Fitting a nanobody to a chorismate binding enzyme from Prevotella

The surface we looked at was a helical stretch of a chorismate binding enzyme from Prevotella, together with the loops and strands beside it. It was a polar landscape, with lysines and arginines scattered among aspartates. Over it lay a nanobody, a single antibody domain of 119 residues.

The target, possibly one domain of the enzyme, read: MCRFIETIRVERGVVSNAAYHLRRMNATRKHFWGDARELRMEDFATAIDPRMDCAKLRFEYDGTDIYNLSCTPYSRRTVRSLRLVTDNGIDYSYKSADRSALDRLKAMRDGSDEVIIVRNGLLTDTSYTNIALFDGCEWLTPKSPLLAGTQRASLIDRQRLREVDIRSDDLWSFDYIALFNAMMNLGEMILPVRTSVKRK

The starting nanobody read: EVQLVESGGGLVQPGGSLRLSCAASGRTFGISSMGWFRQAPGQEREFVALINLYTGSTDYSDSAKGRFTISRDNAKNTVYLQMNSLKPEDTGVYFCAALGSDEDDDTYWGQGTQVTVSS

Folding the sequences together gives this model.
Amino acid sequence: MCRFIETIRVERGVVSNAAYHLRRMNATRKHFWGDARELRMEDFATAIDPRMDCAKLRFEYDGTDIYNLSCTPYSRRTVRSLRLVTDNGIDYSYKSADRSALDRLKAMRDGSDEVIIVRNGLLTDTSYTNIALFDGCEWLTPKSPLLAGTQRASLIDRQRLREVDIRSDDLWSFDYIALFNAMMNLGEMILPVRTSVKRK
Amino acid sequence: EVQLVESGGGLVQPGGSLRLSCAASGRTFGISSMGWFRQAPGQEREFVALINLYTGSTDYSDSAKGRFTISRDNAKNTVYLQMNSLKPEDTGVYFCAALGSDEDDDTYWGQGTQVTVSS
Repeated sequence: MCRFIETIRVERGVVSNAAYHLRRMNATRKHFWGDARELRMEDFATAIDPRMDCAKLRFEYDGTDIYNLSCTPYSRRTVRSLRLVTDNGIDYSYKSADRSALDRLKAMRDGSDEVIIVRNGLLTDTSYTNIALFDGCEWLTPKSPLLAGTQRASLIDRQRLREVDIRSDDLWSFDYIALFNAMMNLGEMILPVRTSVKRK
Repeated sequence: EVQLVESGGGLVQPGGSLRLSCAASGRTFGISSMGWFRQAPGQEREFVALINLYTGSTDYSDSAKGRFTISRDNAKNTVYLQMNSLKPEDTGVYFCAALGSDEDDDTYWGQGTQVTVSS
């Protein structure tokens, strides 16, 4: 009984990264339910309210249908502090509606606002965003994230991010960390690494 | 908006058992998972057990596997942790946590209940 999530940024009716969202959800459906029809924009566009300045369009889906479709005003959380947590066995390569593995790690934030998840010594994601590290010249993103985010894919195609393995031990050699996902563009949430990421 | 109240802590001898309870009240509709974390003095808070309220699936830390059982009473919005074969290393404050279904939701915590395992 697997269900998956799409979360889509909509600004006054304009859908961000629509092609990337459609590609990901249909690739997921093909992988798990090879005979499922392709979903199209019109399958969820009726929920869009063009009067909202920034809205979160969110739904679950399986091989049959769309569920819990909503479009609500978006207000992002404040994140000022991060903590490293390790889970070498974590698998979230598809955006599952069962978020318990991520939620368990988020709950281990121990006074910090969010976690950076380390897998086999490498940085991956936070509990709800991809990440990028600024080396003084460019933004680097983990080559093997937990989830291949739609904005991440778009930014890589536009050559705004370079994919590299980033060791957790090397984290403090970077000036800044950016948190981003479908709802938060690269640059909207940037934290200085040295003061924002708790040392062990 | 969500309030969590733990109970059932106390002093117990090694090898003994305790059953913790966590009652959730307030706006509980959006909670997808509930679980238990613990913190010993001078230590970081650590994961103990989690139950997914949609699927009923459970997850346990290595130290809890085989000794602890998490369960839920849906009618009472209450989660239980049955702790058997307790060891001195299990001593700490046990916190109930409630996790929202949306990736943008925050985590809700109880005040904690003390568990002391001492001969």

Every structure and effect here was computed, with each verdict coming from a model of the interface and none from an assay. Residues were numbered sequentially along each chain, not by an antibody scheme. A script chose the swaps, always in the nanobody, and each trial was compared with the best design up to that point, which I'll call the template.

We began with S33V in CDR1, where the serine only grazed the target's S100. The predicted effect was negative. The variant had no trustworthy placement on the target, so there were no new contacts to read. Perhaps a branched, nonpolar side chain was a poor match for such polar surroundings.

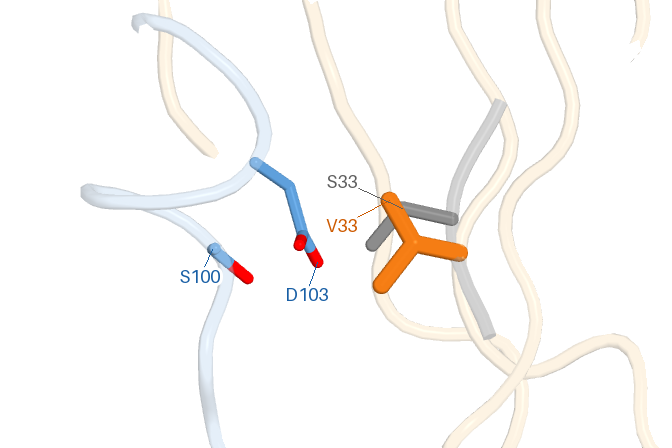
S33V beside the target's S100 and D103, with the old side chain in gray, the new one in orange and target residues in blue. These views use one predicted model apiece and draw its polar contacts as dashes; some don't hold up in repeat predictions, and the text doesn't count them.

The second trial paired S57K in CDR2 with D104N in CDR3. The serine had no consistent partner, while the aspartate formed a salt bridge with the target's K56. Together they had a negative predicted effect, and again the complex was too uncertain to inspect. Both swaps made the nanobody more positive, which may have been unhelpful near a basic surface.

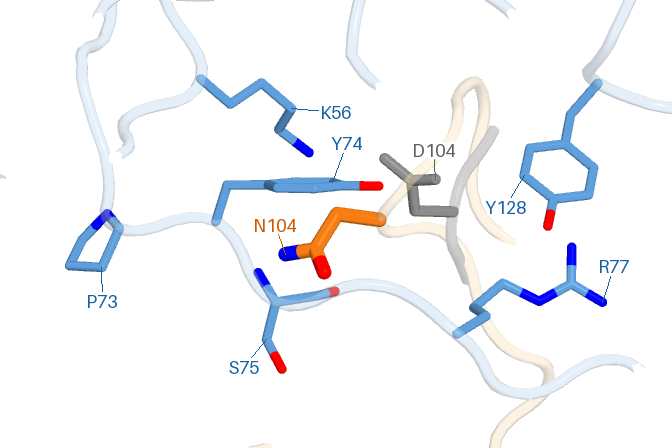
D104N with the target's K56, Y74, R77 and Y128.

Next came S32D in CDR1 and D104P. The serine brushed the target's D103, and the aspartate was the same partner of the target's K56. Here the prediction was strongly negative, with no reliable binding arrangement. An acid next to an acid could have caused repulsion, and proline could have constrained the loop, but the trial did not separate those possibilities.

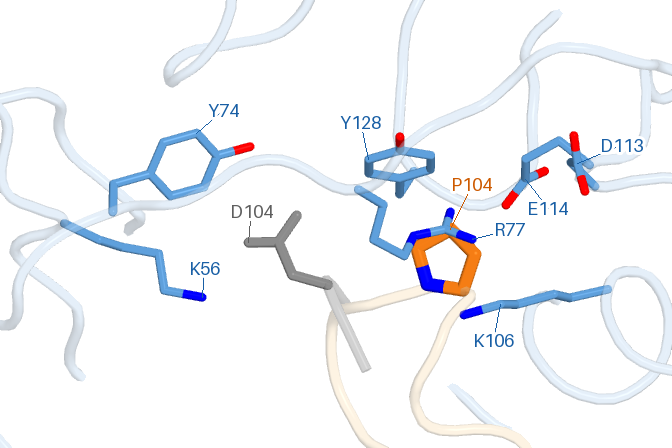
D104P, with the variant laid onto the earlier design's pose, near the target's K56, Y74 and R77.

Trial four changed a single CDR3 residue, D102Y. This aspartate lay against the target's R58 and formed salt bridges with it and with K56. The effect came out negative in the model, which could not settle on a placement. A bulky, neutral ring presumably could not stand in for a carboxylate between basic side chains.

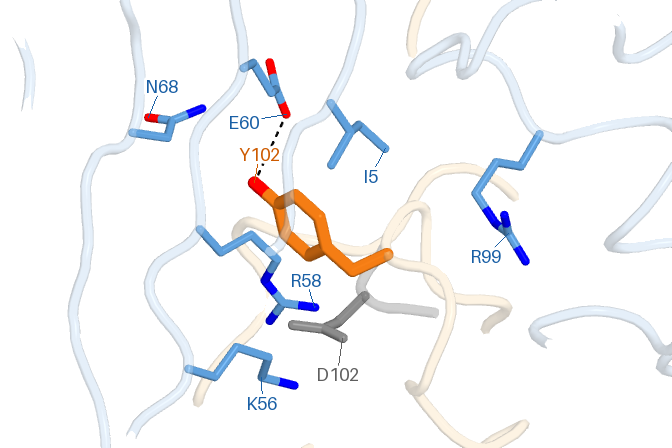
D102Y with the target's K56, R58 and R99.

In trial five we had N52D in CDR2 and G100E in CDR3. The old residues made only glancing contact, the asparagine with the target's D98 and the glycine with its D103. The predicted effect was negative, and the geometry remained unresolved. Each swap put an acid near a target aspartate, so repulsion was a plausible cause. We were still on the starting design.

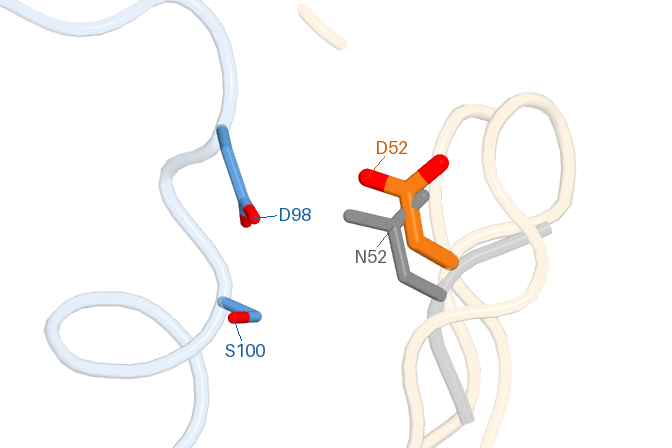
N52D near the target's D98 and S100.

Trial six altered neighbours in CDR3, D106S and T107D. The aspartate had a salt bridge to the target's R109, and the threonine lightly touched its K106, A107 and R109. This pair had a positive predicted effect and became the template. The new D107 bridged to both K106 and R109, while S106 just reached the target's R77. Moving the charge one place along seemed to let it serve the basic pair better, although the swaps were never tested apart. The whole nanobody also shifted: its S32 and S33 gained hydrogen bonds to the target's D103, and its F47 left the target's R104.

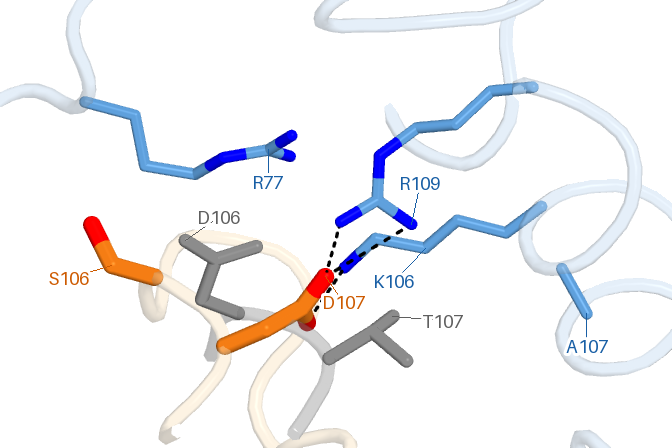
T107D and D106S with the target's R77, K106, A107 and R109.

Trial seven took L50T and Y54S, both in CDR2. The leucine rested on the target's D103, and the tyrosine on its A97 and D98. The computed effect was large and negative. No dependable complex emerged, but both swaps shrank a side chain that had covered target surface, so lost packing was a reasonable guess.

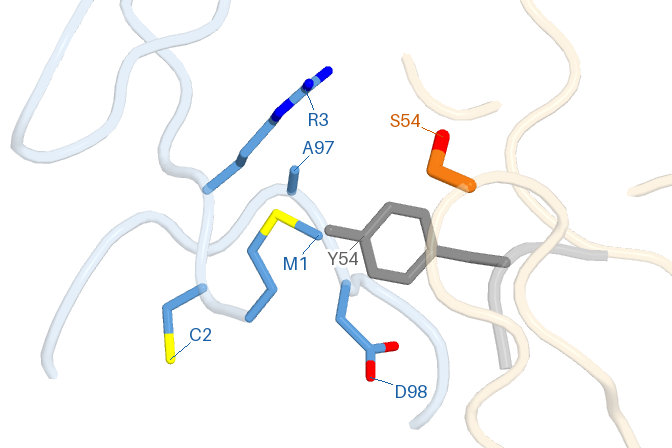
Y54S with the target's R3, A97 and D98.

The eighth trial combined N52H with D104G. By now the asparagine sat against the target's S100, and the aspartate against its Y74, no longer bridging to K56. The predicted effect was strongly positive, and both swaps entered the template. H52 kept the contact with S100, while G104 skimmed the target's Y74, Y128, N181 and their neighbours. Elsewhere, the nanobody's Y54 gained a hydrogen bond to the backbone of the target's R3, and the backbone of its S101 gained one to the target's R99. Histidine may have offered a broader packing surface, and glycine may have freed the loop to settle, but this trial could not divide the credit.

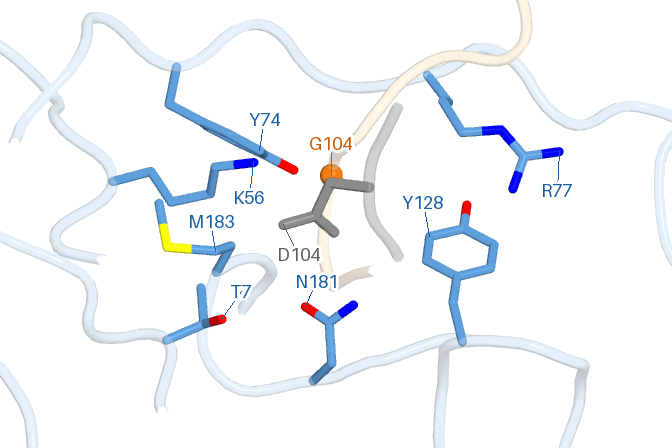
D104G among the target's Y74, R77, Y128 and N181.

Then came T55N alone, at a CDR2 position where threonine leaned on the target's D98. The model gave a positive effect, so we carried it forward. The asparagine formed a hydrogen bond with D98, probably because its amide reached the carboxylate more readily than threonine's short hydroxyl had. That apparently outweighed the loss of packing between the nanobody's S32 and the target's R99.

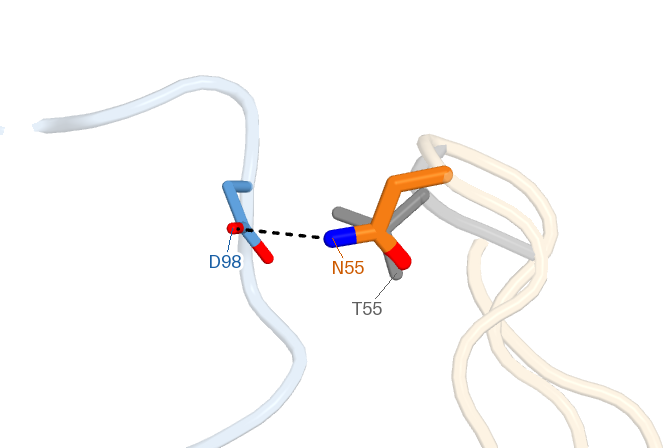
T55N next to the target's D98.

Trial ten revisited CDR2 with H52Y and N55S. The histidine lay on the target's S100, and the asparagine held its bond to D98. For this pair the predicted effect was negative. Tyrosine spread across the target's S100 and D103, but serine scarcely reached D98, and the nanobody's E103 lost a hydrogen bond to the target's T7. The shorter side chain at 55 was one possible cause, and the larger ring at 52 another.

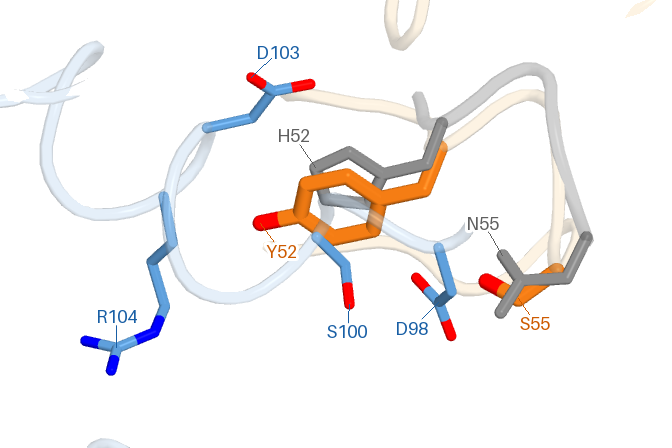
H52Y and N55S with the target's D98, S100, D103 and R104.

Trial eleven joined S33V to E103D in CDR3. The serine packed against the target's D103 and hydrogen bonded to it. The glutamate bonded to the target's T7, bridged to K95 and lay against N181 and M183. The outcome was a negative predicted effect. The nanobody's new D103 found different partners, hydrogen bonding to the target's Y74 and N181, reaching K56 through its backbone, and packing on Y74 and Y128. Valine still touched the target's D103 but could not bond to it, and the nanobody's S32 lost its bond there too. Depriving that carboxylate of donors may have been the cost.

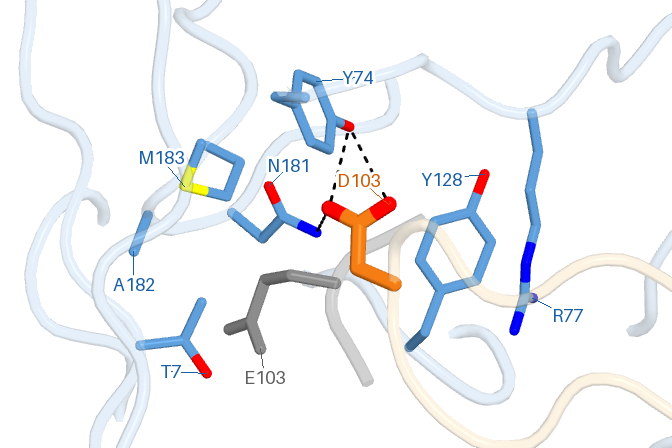
E103D with the target's T7, Y74, Y128 and N181.

In trial twelve the swaps were Y54I and D102H. The tyrosine covered the target's A97 and D98 and bonded to the backbone of R3, while the aspartate bonded to its T7 and bridged to R58 and K95. Their joint effect was predicted to be negative. Isoleucine preserved the packing but lost the hydrogen bond, and histidine bonded to R58 without forming salt bridges. Either loss could have mattered, though the earlier D102Y result also pointed to a need for charge at 102.

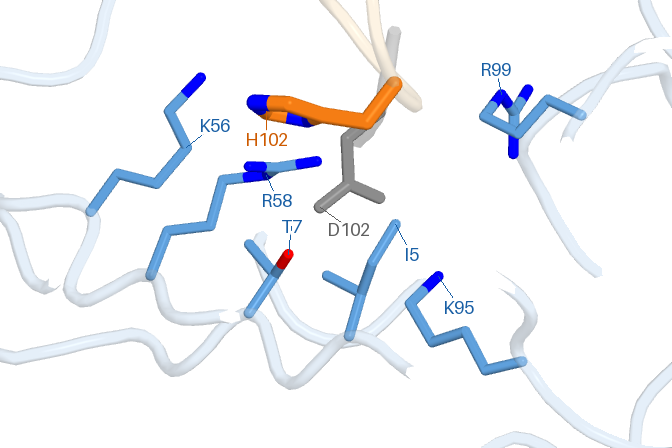
D102H with the target's T7, K56, R58 and K95.

Trial thirteen put S33N together with E103D. As before, the serine was bonded to the target's D103, and the glutamate engaged its T7, K95, N181 and M183. The predicted effect was positive, giving us a new template with both swaps. The shortened acid took the same partners as in trial eleven, but N33 kept a hydrogen bond to the target's D103. The nanobody's H52 now also packed on that aspartate, and its framework gained contacts with the target's M108 and G111, although N55 let go of D98. Trials eleven and thirteen differed only at 33, so asparagine clearly outperformed valine there, likely because it could donate a hydrogen bond. What E103D contributed by itself remained unknown.

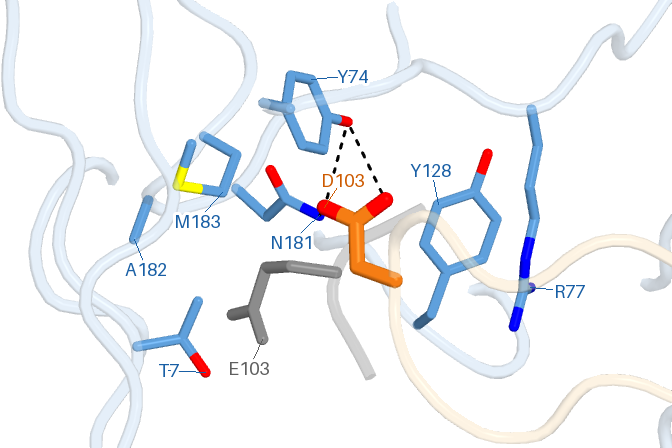
E103D among the target's Y74, R77, Y128 and N181.

Trial fourteen, H52N, restored the original residue at a position where histidine now lay across the target's S100, D103 and R104. The model returned a large negative effect. Asparagine made only faint contact with the target's D98 and S100, and the nanobody moved. Its N33 picked up the target's S100, but its framework lost the bonds to G111 and the packing on A107. This lone swap showed that histidine mattered in this template, perhaps because its ring steadied the whole domain against the helix.

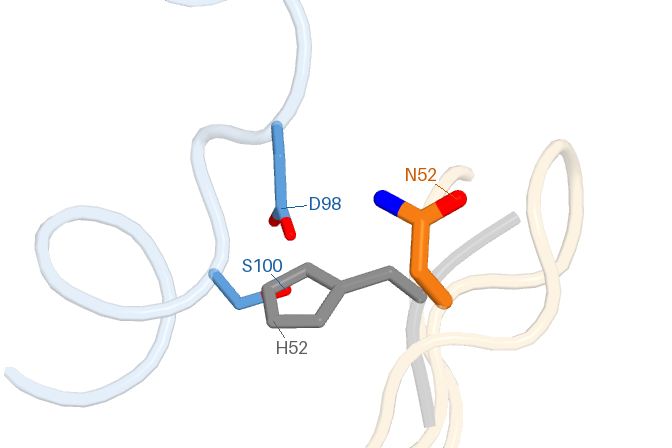
H52N near the target's D98 and S100, with the old binder laid onto the new pose.

Trial fifteen tested G100E by itself, where the glycine's backbone hydrogen bonded to the target's K106. The predicted effect was negative, and we kept the glycine. The backbone bond survived, the glutamate gained no salt bridge, and a like-charge approach between the nanobody's E44 and the target's D110 actually disappeared. The contacts did not explain this result.

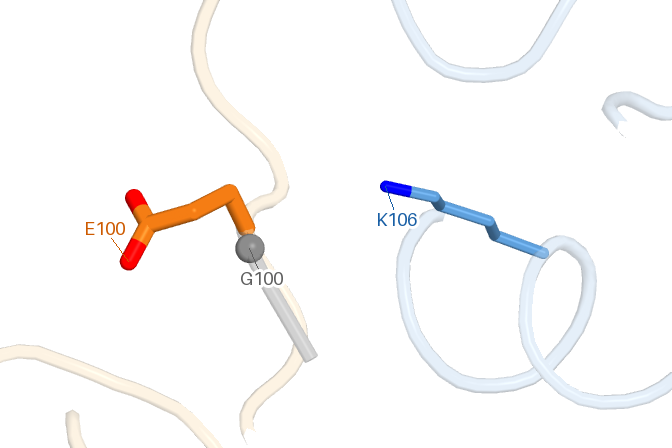
G100E beside the target's K106.

The best design overall was therefore the one from trial thirteen, carrying S33N, N52H, T55N, E103D, D104G, D106S and T107D. Its modelled interface was confident, and its predicted binding was far better than that of the start.

Its sequence read: EVQLVESGGGLVQPGGSLRLSCAASGRTFGISNMGWFRQAPGQEREFVALIHLYNGSTDYSDSAKGRFTISRDNAKNTVYLQMNSLKPEDTGVYFCAALGSDDGDSDYWGQGTQVTVSS

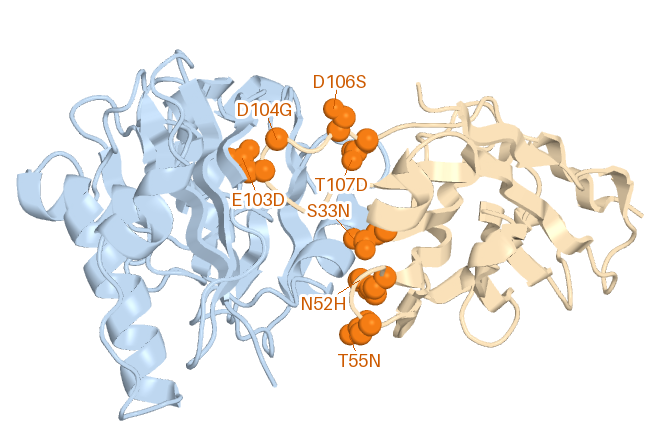
The whole final complex, with the target in pale blue, the nanobody in pale orange and the side chains that differ from the start as orange spheres.

So what did this target want from a binder? The predictions favored acids aimed at its basic patches, with the nanobody's D102 facing K56 and R58 and its D107 facing K106 and R109. Along the target's helix they favored a histidine at nanobody position 52, spanning S100, D103 and R104, and a hydrogen bond donor such as asparagine at 33, facing D103. Asparagine also beat threonine at 55, though its bond did not persist. With less certainty, since these were changed only in pairs, they favored a tyrosine at 54 over the target's A97 and D98, and a short acid at 103, followed by glycine, beside the target's Y74, Y128 and N181. The framework, never varied, completed the interface, with F37 and F47 over the target's A107 and M108 region and E44 paired with its R83.

The predictions argued against valine at 33, glutamate at 100, trading the acid at 102 for a ring, and returning 52 to asparagine. Shrinking 50 and 54 together also fared badly, as did the variants that added acids beside the target's D98 or D103. On this surface, the modelled benefit of a negative charge seemed to depend on placing it where a lysine or arginine could meet it.